User: The target is a DUF357 domain-containing protein.

Target sequence: MNQRERIEKDLTMFEERLEKIDLSRASKIVFIAVAMAKQYHSDAKYYLEKKDYFTAFGCINYAHGLLDAHLKIKNKKEKKKKG

Starting nanobody, numbered sequentially along the chain: EVQLVESGGGLVQAGDSLRLSCTASGRSLIIYDVAWFRQAPGKEREFVSVIDQLAGTTDYADSVRGRFSISADSAKNTVYLQMNSLKPEDTAVYYCAVGLNVHPYFLVRLSEYQHWGQGTQVTVSS

Reply: All the structures and binding effects discussed here come from computation, not from measurement.

User: The first candidate makes p.Ile31Thr and p.Asp33Thr in the binder's CDR1. What happens?

Reply: Predicted binding is weaker, so the starting design remains the template. Binder Ile31 packs against target Leu18 and Glu19 and hydrogen-bonds through its backbone to target Lys38, which Asp33 only grazes. The candidate has no reliable pose, but the smaller, more polar threonine may cover Leu18 less well than isoleucine.

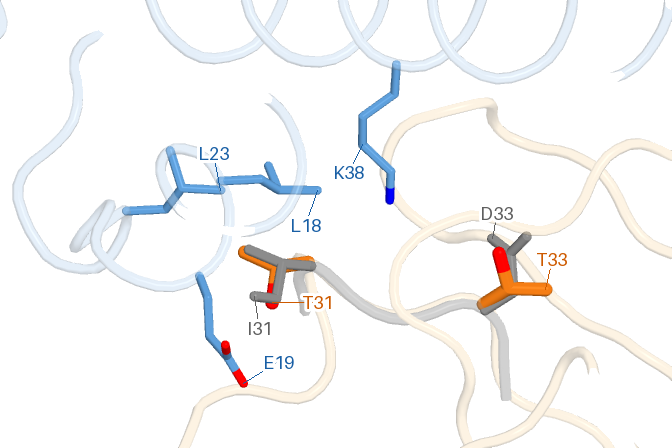
The substitutions p.Ile31Thr and p.Asp33Thr near target Leu18, Glu19, Leu23 and Lys38, with old side chains gray, new ones orange and target residues blue. Each close-up shows one of several predicted models, with close polar atoms joined by dashes; the text counts only contacts that most of the models share.

User: What if p.Ile31Thr is paired with p.Val102Thr in CDR3?

Reply: That gives a large predicted loss. Binder Val102 only brushes target Lys45, and no dependable pose shows what either threonine does. The recurrence of p.Ile31Thr makes it a suspect, though it is never alone.

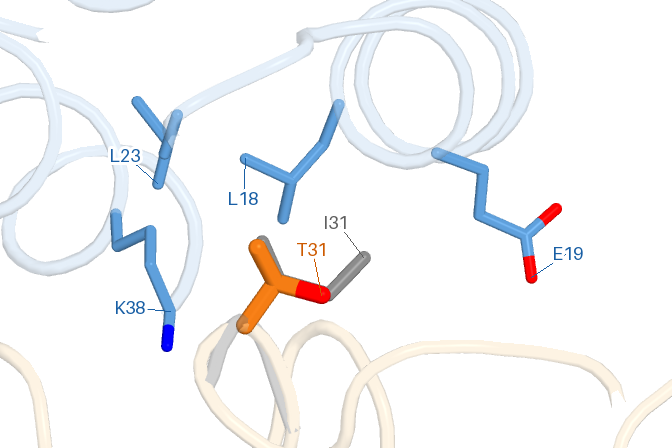
The p.Ile31Thr variant laid onto the template's pose, near target Leu18, Glu19, Leu23 and Lys38.

User: How about p.Arg27Lys in CDR1 with p.Leu100Asp in CDR3?

Reply: Predicted binding is much weaker. In the template, binder Arg27 lies against target Glu19 and hydrogen-bonds to its backbone, while Leu100 rests on target Glu15, Leu18 and Glu19. The new arrangement is uncertain, but an aspartate between those glutamates would plausibly be repelled.

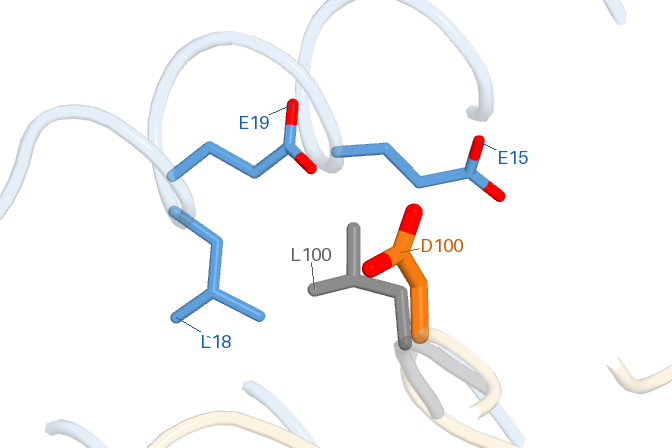
The p.Leu100Asp variant laid onto the template's pose, near target Glu15, Leu18 and Glu19.

User: And p.Ile31Val with p.Phe106Leu, both staying hydrophobic?

Reply: The predicted loss is large, and the pose is unresolved. Binder Phe106, in CDR3, normally lies across target Lys45, Tyr46 and Glu49. Leucine lacks its flat ring, and valine is a carbon short of Ile31, so hydrophobicity may not suffice without the matching size and shape.

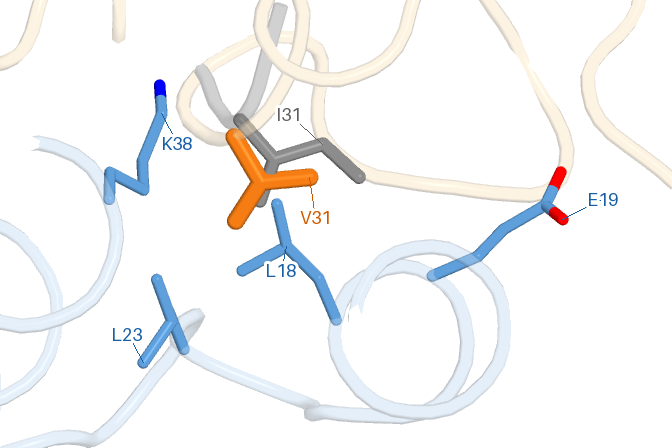
The substitution p.Ile31Val near target Leu18, Glu19, Leu23 and Lys38.

User: What do p.Tyr105Lys and p.Arg109Tyr do in CDR3?

Reply: They weaken predicted binding. Binder Tyr105 packs against target Tyr46, and Arg109 forms a salt bridge with target Glu49. The candidate cannot be placed with confidence, but tyrosine has no positive charge to sustain that bridge, which may account for some of the loss.

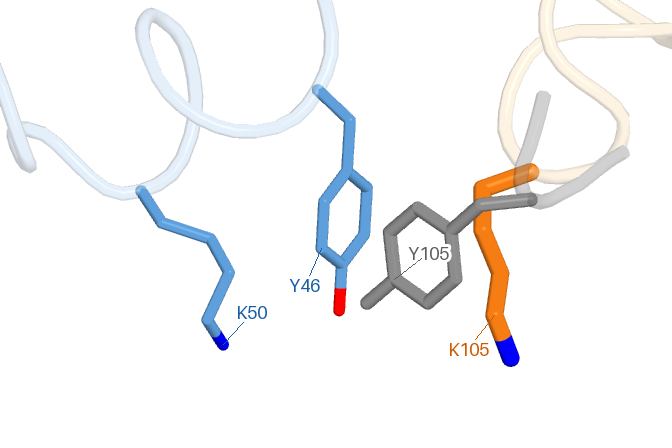
The substitution p.Tyr105Lys near target Tyr46 and Lys50.

User: Suppose p.Leu100Asp comes with p.Asn101Ala.

Reply: A large predicted loss follows, again without a trustworthy pose. Binder Asn101 packs on target Lys38 and hydrogen-bonds to that residue's backbone and to target His41, while its own backbone bonds to target Lys45. Alanine cannot make side-chain hydrogen bonds, and Asp100 again brings negative charge to an acidic patch. Either could be responsible.

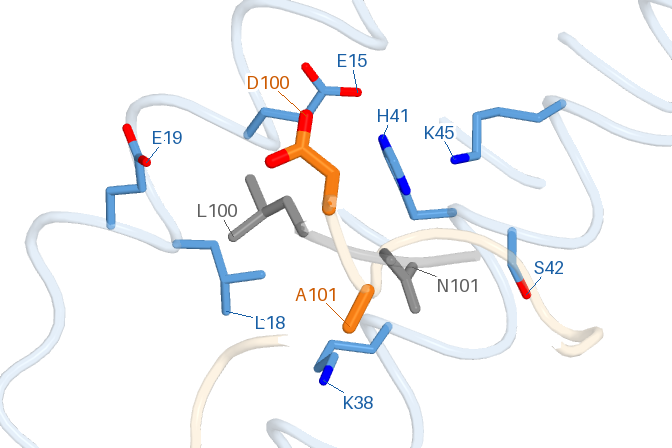
The variant with p.Leu100Asp and p.Asn101Ala laid onto the template's pose, near target Glu15, Leu18, Glu19, Lys38, His41, Ser42 and Lys45.

User: What about p.Arg27Trp and p.Tyr105Phe?

Reply: Binding is predicted to be far weaker, with no settled pose. Phenylalanine retains the ring that binder Tyr105 sets against target Tyr46. Tryptophan is the more drastic change, replacing a flexible, positive side chain beside target Glu19 with a rigid, neutral one, but the effects cannot be separated.

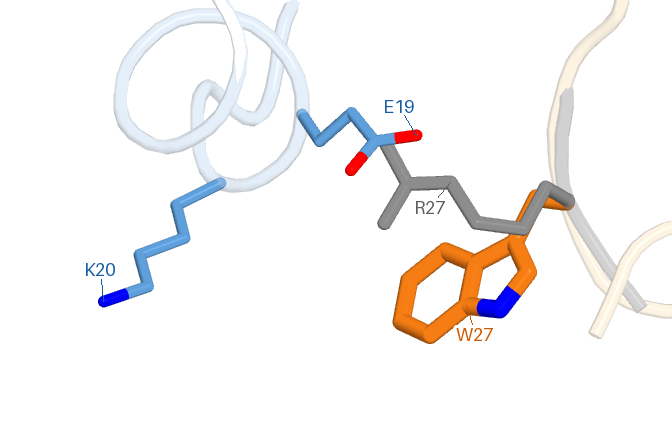
The p.Arg27Trp variant laid onto the template's pose, near target Glu19 and Lys20.

User: How does p.Ile31Glu with p.Asn101His fare?

Reply: It shows a large predicted loss and no reliable placement. Glutamate would put a negative charge where binder Ile31 meets target Leu18 and Glu19. Histidine can form hydrogen bonds, but its ring may not reproduce the geometry of Asn101 against target Lys38 and His41.

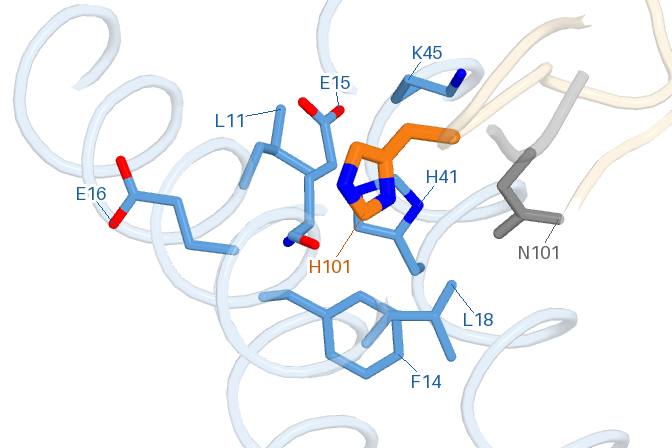
The p.Asn101His variant laid onto the template's pose, near target residues including Phe14, Glu15, Leu18, His41 and Lys45.

User: What comes of p.Leu54Ile in CDR2 together with p.Tyr105Arg?

Reply: Predicted binding is stronger, and this candidate becomes the template. Binder Leu54 packs on target Leu23, Phe31 and Lys38; Ile54 keeps Leu23 and Lys38 and trades Phe31 for Val34 and Ala35. Its different branching may suit this hydrophobic patch. Arg105 still lies against target Tyr46, as arginine's flat tip often does with aromatic rings. Binder Ile31 loses its backbone bond to Lys38. Neither substitution can take sole credit.

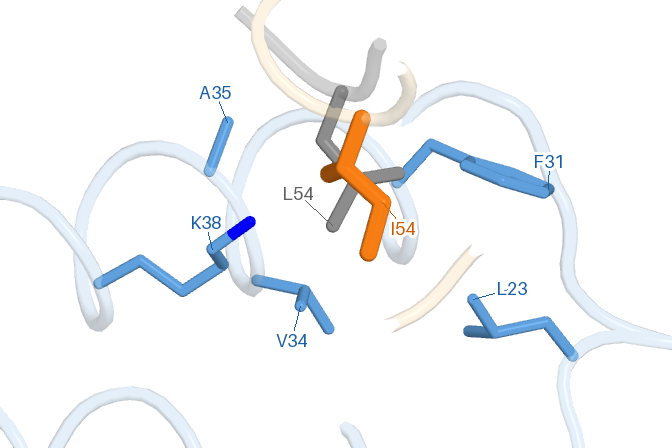
The substitution p.Leu54Ile near target Leu23, Phe31, Val34, Ala35 and Lys38.

User: On that template, what do p.Leu100Phe and p.Leu107Arg in CDR3 do?

Reply: They bring a predicted gain, and both carry forward. Where binder Leu100 touches target Glu15, Leu18 and Glu19, Phe100 reaches target Phe14, Glu15, Leu18 and His41, with a backbone hydrogen bond to Lys45. Binder Ile31 also picks up packing on Leu18. The ring may fill the space between the target's helices better. Position 107 has no lasting target contact with either residue, so its share is unknown.

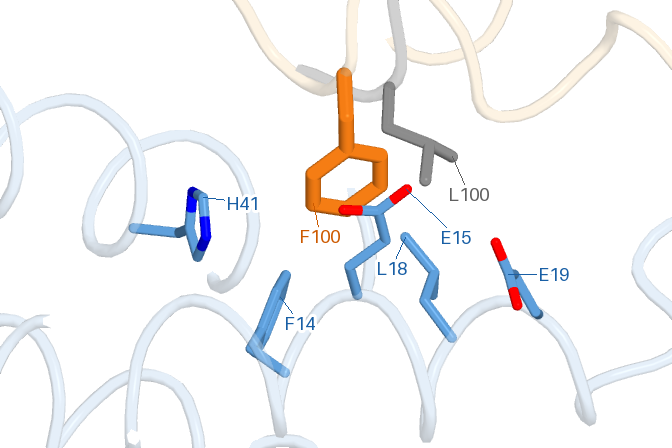
The substitution p.Leu100Phe near target Phe14, Glu15, Leu18, Glu19 and His41.

User: What about p.Phe100Asn with p.Asn101Thr?

Reply: Predicted binding falls sharply. Binder Asn100 keeps target Glu15 and the backbone bond to Lys45 but gives up Phe14, Leu18 and His41. Thr101 still bonds to target His41 and Lys45 but loses the hydrogen bonds to Lys38, and binder Ile54 slips off that lysine. Lys38 gains a salt bridge with binder Asp33 and a bond to the Ile31 backbone, which apparently do not compensate.

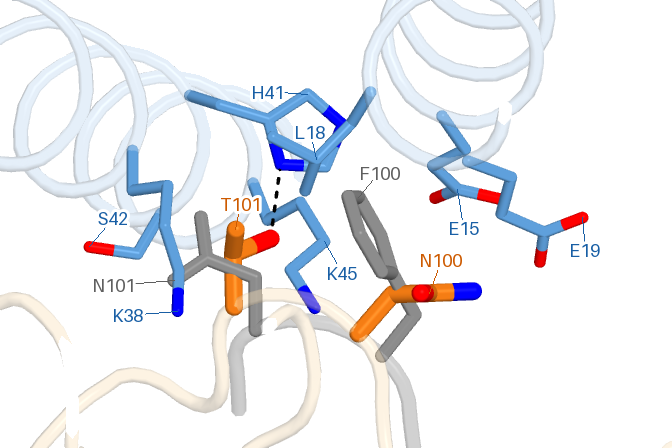
The substitutions p.Phe100Asn and p.Asn101Thr near target Glu15, Leu18, Glu19, Lys38, His41, Ser42 and Lys45.

User: And p.Arg27Asn with p.Tyr32Asn in CDR1?

Reply: The result is a large predicted loss. In this template, binder Arg27 forms a salt bridge with target Glu19, and Tyr32 hydrogen-bonds to the same glutamate. Neither asparagine holds on to the target, probably because they are too short. Binder Asn101 also loses a hydrogen bond to target Lys38.

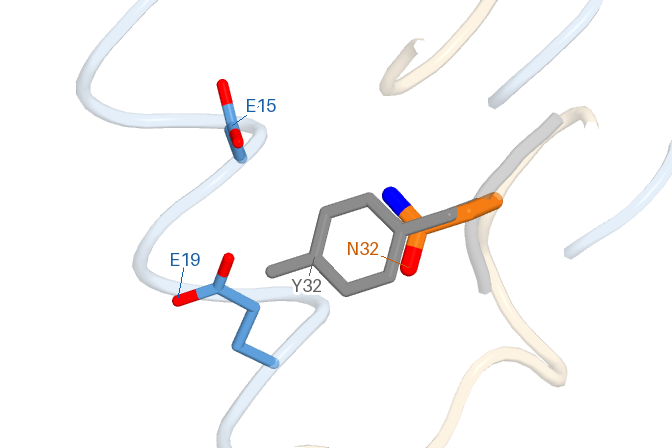
The substitution p.Tyr32Asn near target Glu15 and Glu19.

User: What is the effect of p.Ile30Lys and p.Val102Leu?

Reply: Predicted binding is much weaker. Binder Ile30, in CDR1, packs on target Leu23, whereas Lys30 finds no stable partner and Leu102 merely skims target Ser42 and Lys45. Binder Phe106 gains packing on Lys45, but Ile31, Tyr32 and Ile54 lose contacts with target Leu18, Glu19 and Val34, respectively. A charge at this hydrophobic edge may unsettle its neighbors.

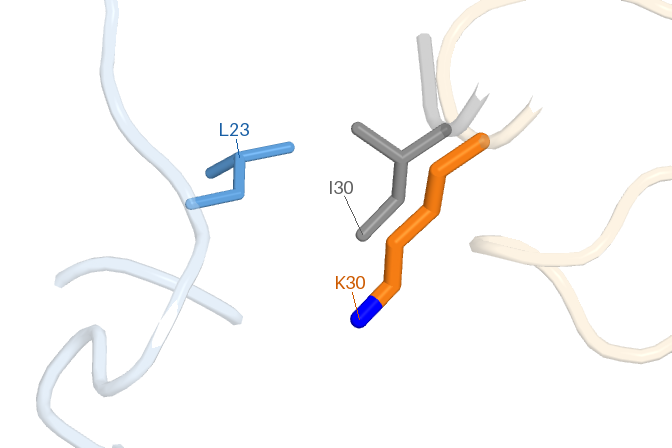
The substitution p.Ile30Lys near target Leu23.

User: Suppose p.Ile54Leu restores the starting residue, alongside p.Asn101Leu.

Reply: That produces a large predicted loss and no dependable pose. In the template, binder Ile54 covers target Leu23, Phe31, Val34, Ala35 and Lys38. Leucine there is compatible with the starting pose, so suspicion falls more on Leu101, whose side chain cannot hydrogen-bond to target Lys38 or His41.

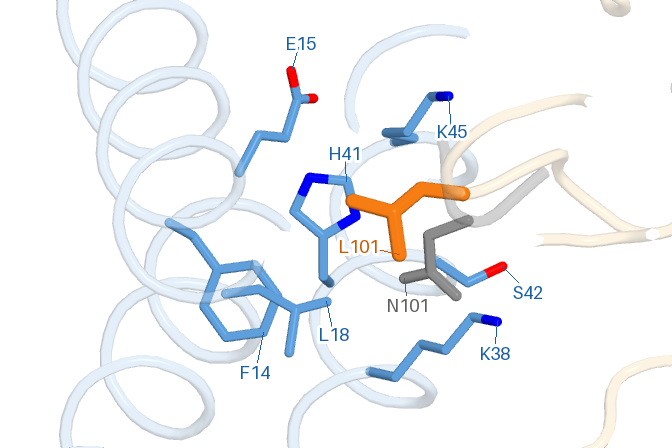
The substitution p.Asn101Leu near target Phe14, Glu15, Leu18, Lys38, His41, Ser42 and Lys45.

User: How about p.Asp52Glu in CDR2 with p.Phe100Tyr?

Reply: This pair is predicted to bind more weakly. Binder Glu52 preserves the salt bridge from Asp52 to target Lys38 and adds packing. Tyr100 keeps target Glu15 but leaves Phe14, Leu18, His41 and Lys45, instead packing on and hydrogen-bonding to Glu19; its hydroxyl may draw the ring away. Binder Arg27 gains packing on Glu19 and Ile31 regains its backbone bond to Lys38, while Asn101 loses a bond to that lysine.

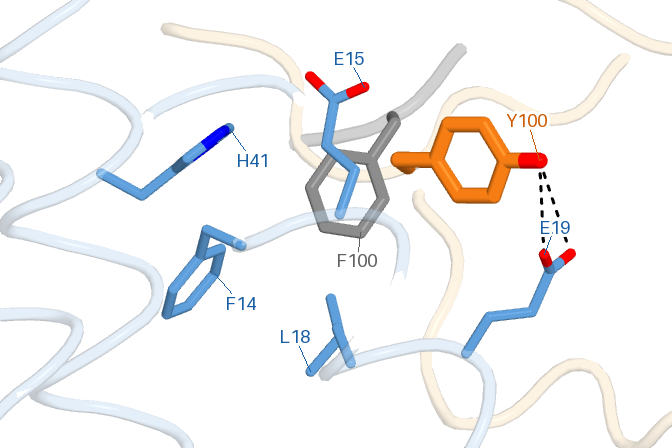
The substitution p.Phe100Tyr near target Phe14, Glu15, Leu18, Glu19 and His41.

User: What if p.Gln53Arg in CDR2 accompanies p.Asn101Leu?

Reply: The predicted loss is large, and the pose is undetermined. Binder Gln53 hardly meets target Phe31, so it has little contact to lose, although arginine could add bulk or unwelcome charge. Leu101 again removes a polar side chain from beside target Lys38 and His41, making it the likelier cause.

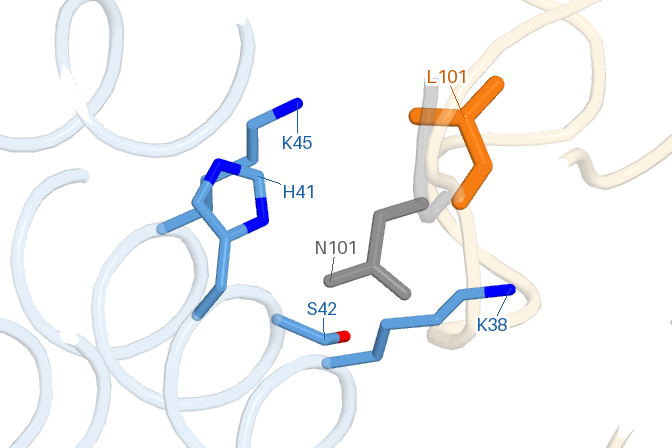
The substitution p.Asn101Leu near target Lys38, His41, Ser42 and Lys45.

User: And p.Ile54Val with p.Phe100Trp?

Reply: Predicted binding weakens greatly, with no clear pose to inspect. Valine may underfill the patch binder Ile54 occupies around target Val34 and Ala35, while tryptophan may crowd the space Phe100 takes beside target Phe14, Leu18 and His41.

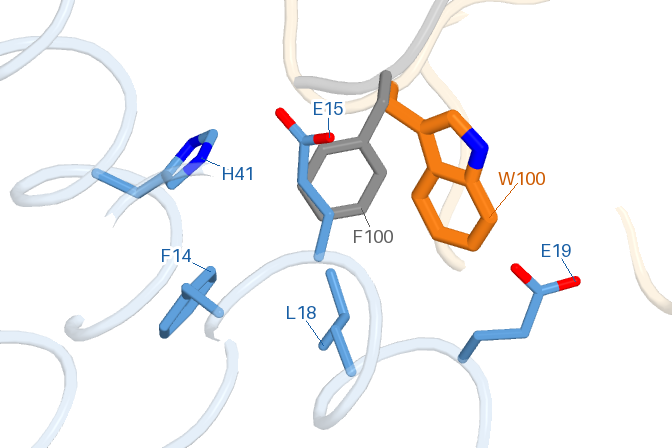
The substitution p.Phe100Trp near target Phe14, Glu15, Leu18, Glu19 and His41.

User: What happens with p.Asp33Gly and p.Val102Thr?

Reply: There is a predicted gain, making this the new template. Binder Gly33, like Asp33, only grazes target Lys38, and Thr102 drops valine's faint contact with target Lys45, so local contacts do not explain it. Elsewhere, binder Arg27 swaps its salt bridge for hydrogen bonds to the backbone of target Glu19 and Ile21. Ile31 regains its backbone bond to Lys38 but leaves Glu19, and Ile54 leaves Lys38. The loops may be settling differently. Since p.Val102Thr also appears in the earlier loss with p.Ile31Thr, it is evidently not harmful in every setting.

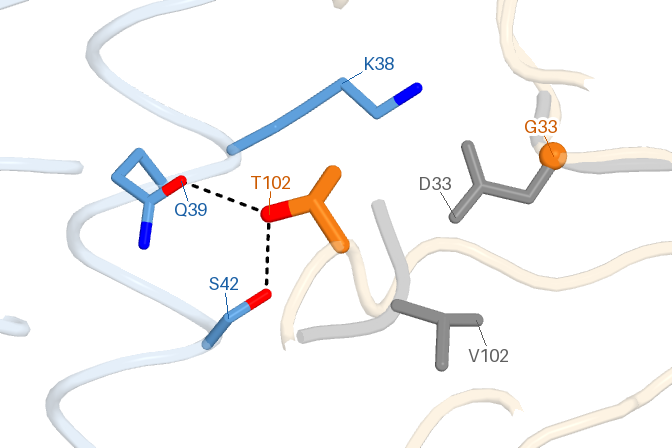
The substitutions p.Asp33Gly and p.Val102Thr near target Lys38, Gln39 and Ser42, with the old binder laid onto the new pose.

User: How do p.Asp52Arg and p.Asn101Leu fare on that template?

Reply: Predicted binding is far weaker, and no reliable pose emerges. Arginine puts a positive charge where binder Asp52 pairs with the positive target Lys38. Asn101 now packs against and hydrogen-bonds to target Ser42, a bond that leucine's side chain cannot make. Both changes plausibly contribute.

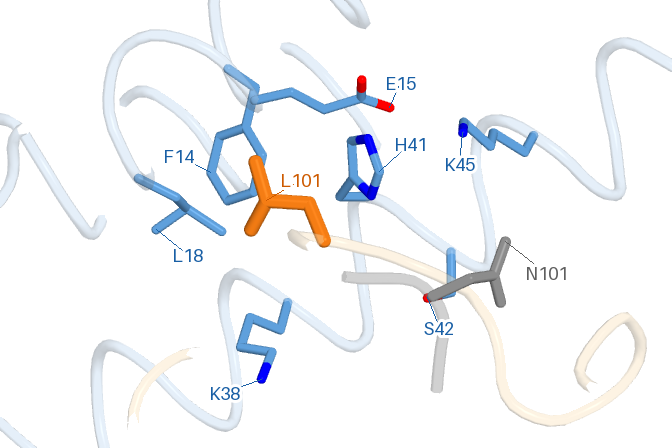
The p.Asn101Leu variant laid onto the template's pose, near target Phe14, Glu15, Leu18, Lys38, His41, Ser42 and Lys45.

User: Which design is best overall?

Reply: It is the template carrying p.Asp33Gly, p.Leu54Ile, p.Leu100Phe, p.Val102Thr, p.Tyr105Arg and p.Leu107Arg. Its predicted binding is much stronger than the starting design's, and its interface is modelled with confidence.

Its sequence is: EVQLVESGGGLVQAGDSLRLSCTASGRSLIIYGVAWFRQAPGKEREFVSVIDQIAGTTDYADSVRGRFSISADSAKNTVYLQMNSLKPEDTAVYYCAVGFNTHPRFRVRLSEYQHWGQGTQVTVSS

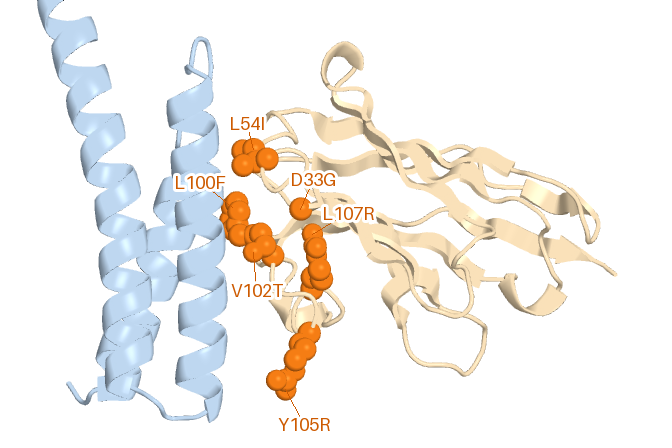
The whole final complex, with the target pale blue, the binder pale orange and side chains that differ from the start as orange spheres.

User: What does this target want from a binder?

Reply: The predictions favor closely fitting hydrophobic side chains with well-placed polar partners, though every substitution comes in a pair, so individual preferences are inferences. Binder Ile30 and Ile54 cover the patch around target Phe31, Val34 and Ala35, and Ile31 covers target Leu18 and Ile21. Phe100 ends up against target Glu15, Leu18 and Glu19. Binder Arg105 and Phe106 offer flat surfaces to target Tyr46.

Among polar contacts, the predictions favor long hydrogen-bond donors at binder positions 27 and 32 for the region around target Glu19, which binder His115 also reaches. They favor asparagine at 101, finally paired with target Ser42, and complementary charges: binder Asp52 with target Lys38, Arg109 with target Glu49, and Glu112 with target Lys45. Binder Gly33, Thr102 and Arg107 accompany predicted gains while making little or no contact.

The changes to avoid, going by these predictions, are shrinking or charging the binder's isoleucines, putting a polar or bulkier residue in place of Phe100, replacing Asn101, shortening the side chains that reach target Glu19, and removing or reversing the charges in those salt bridges.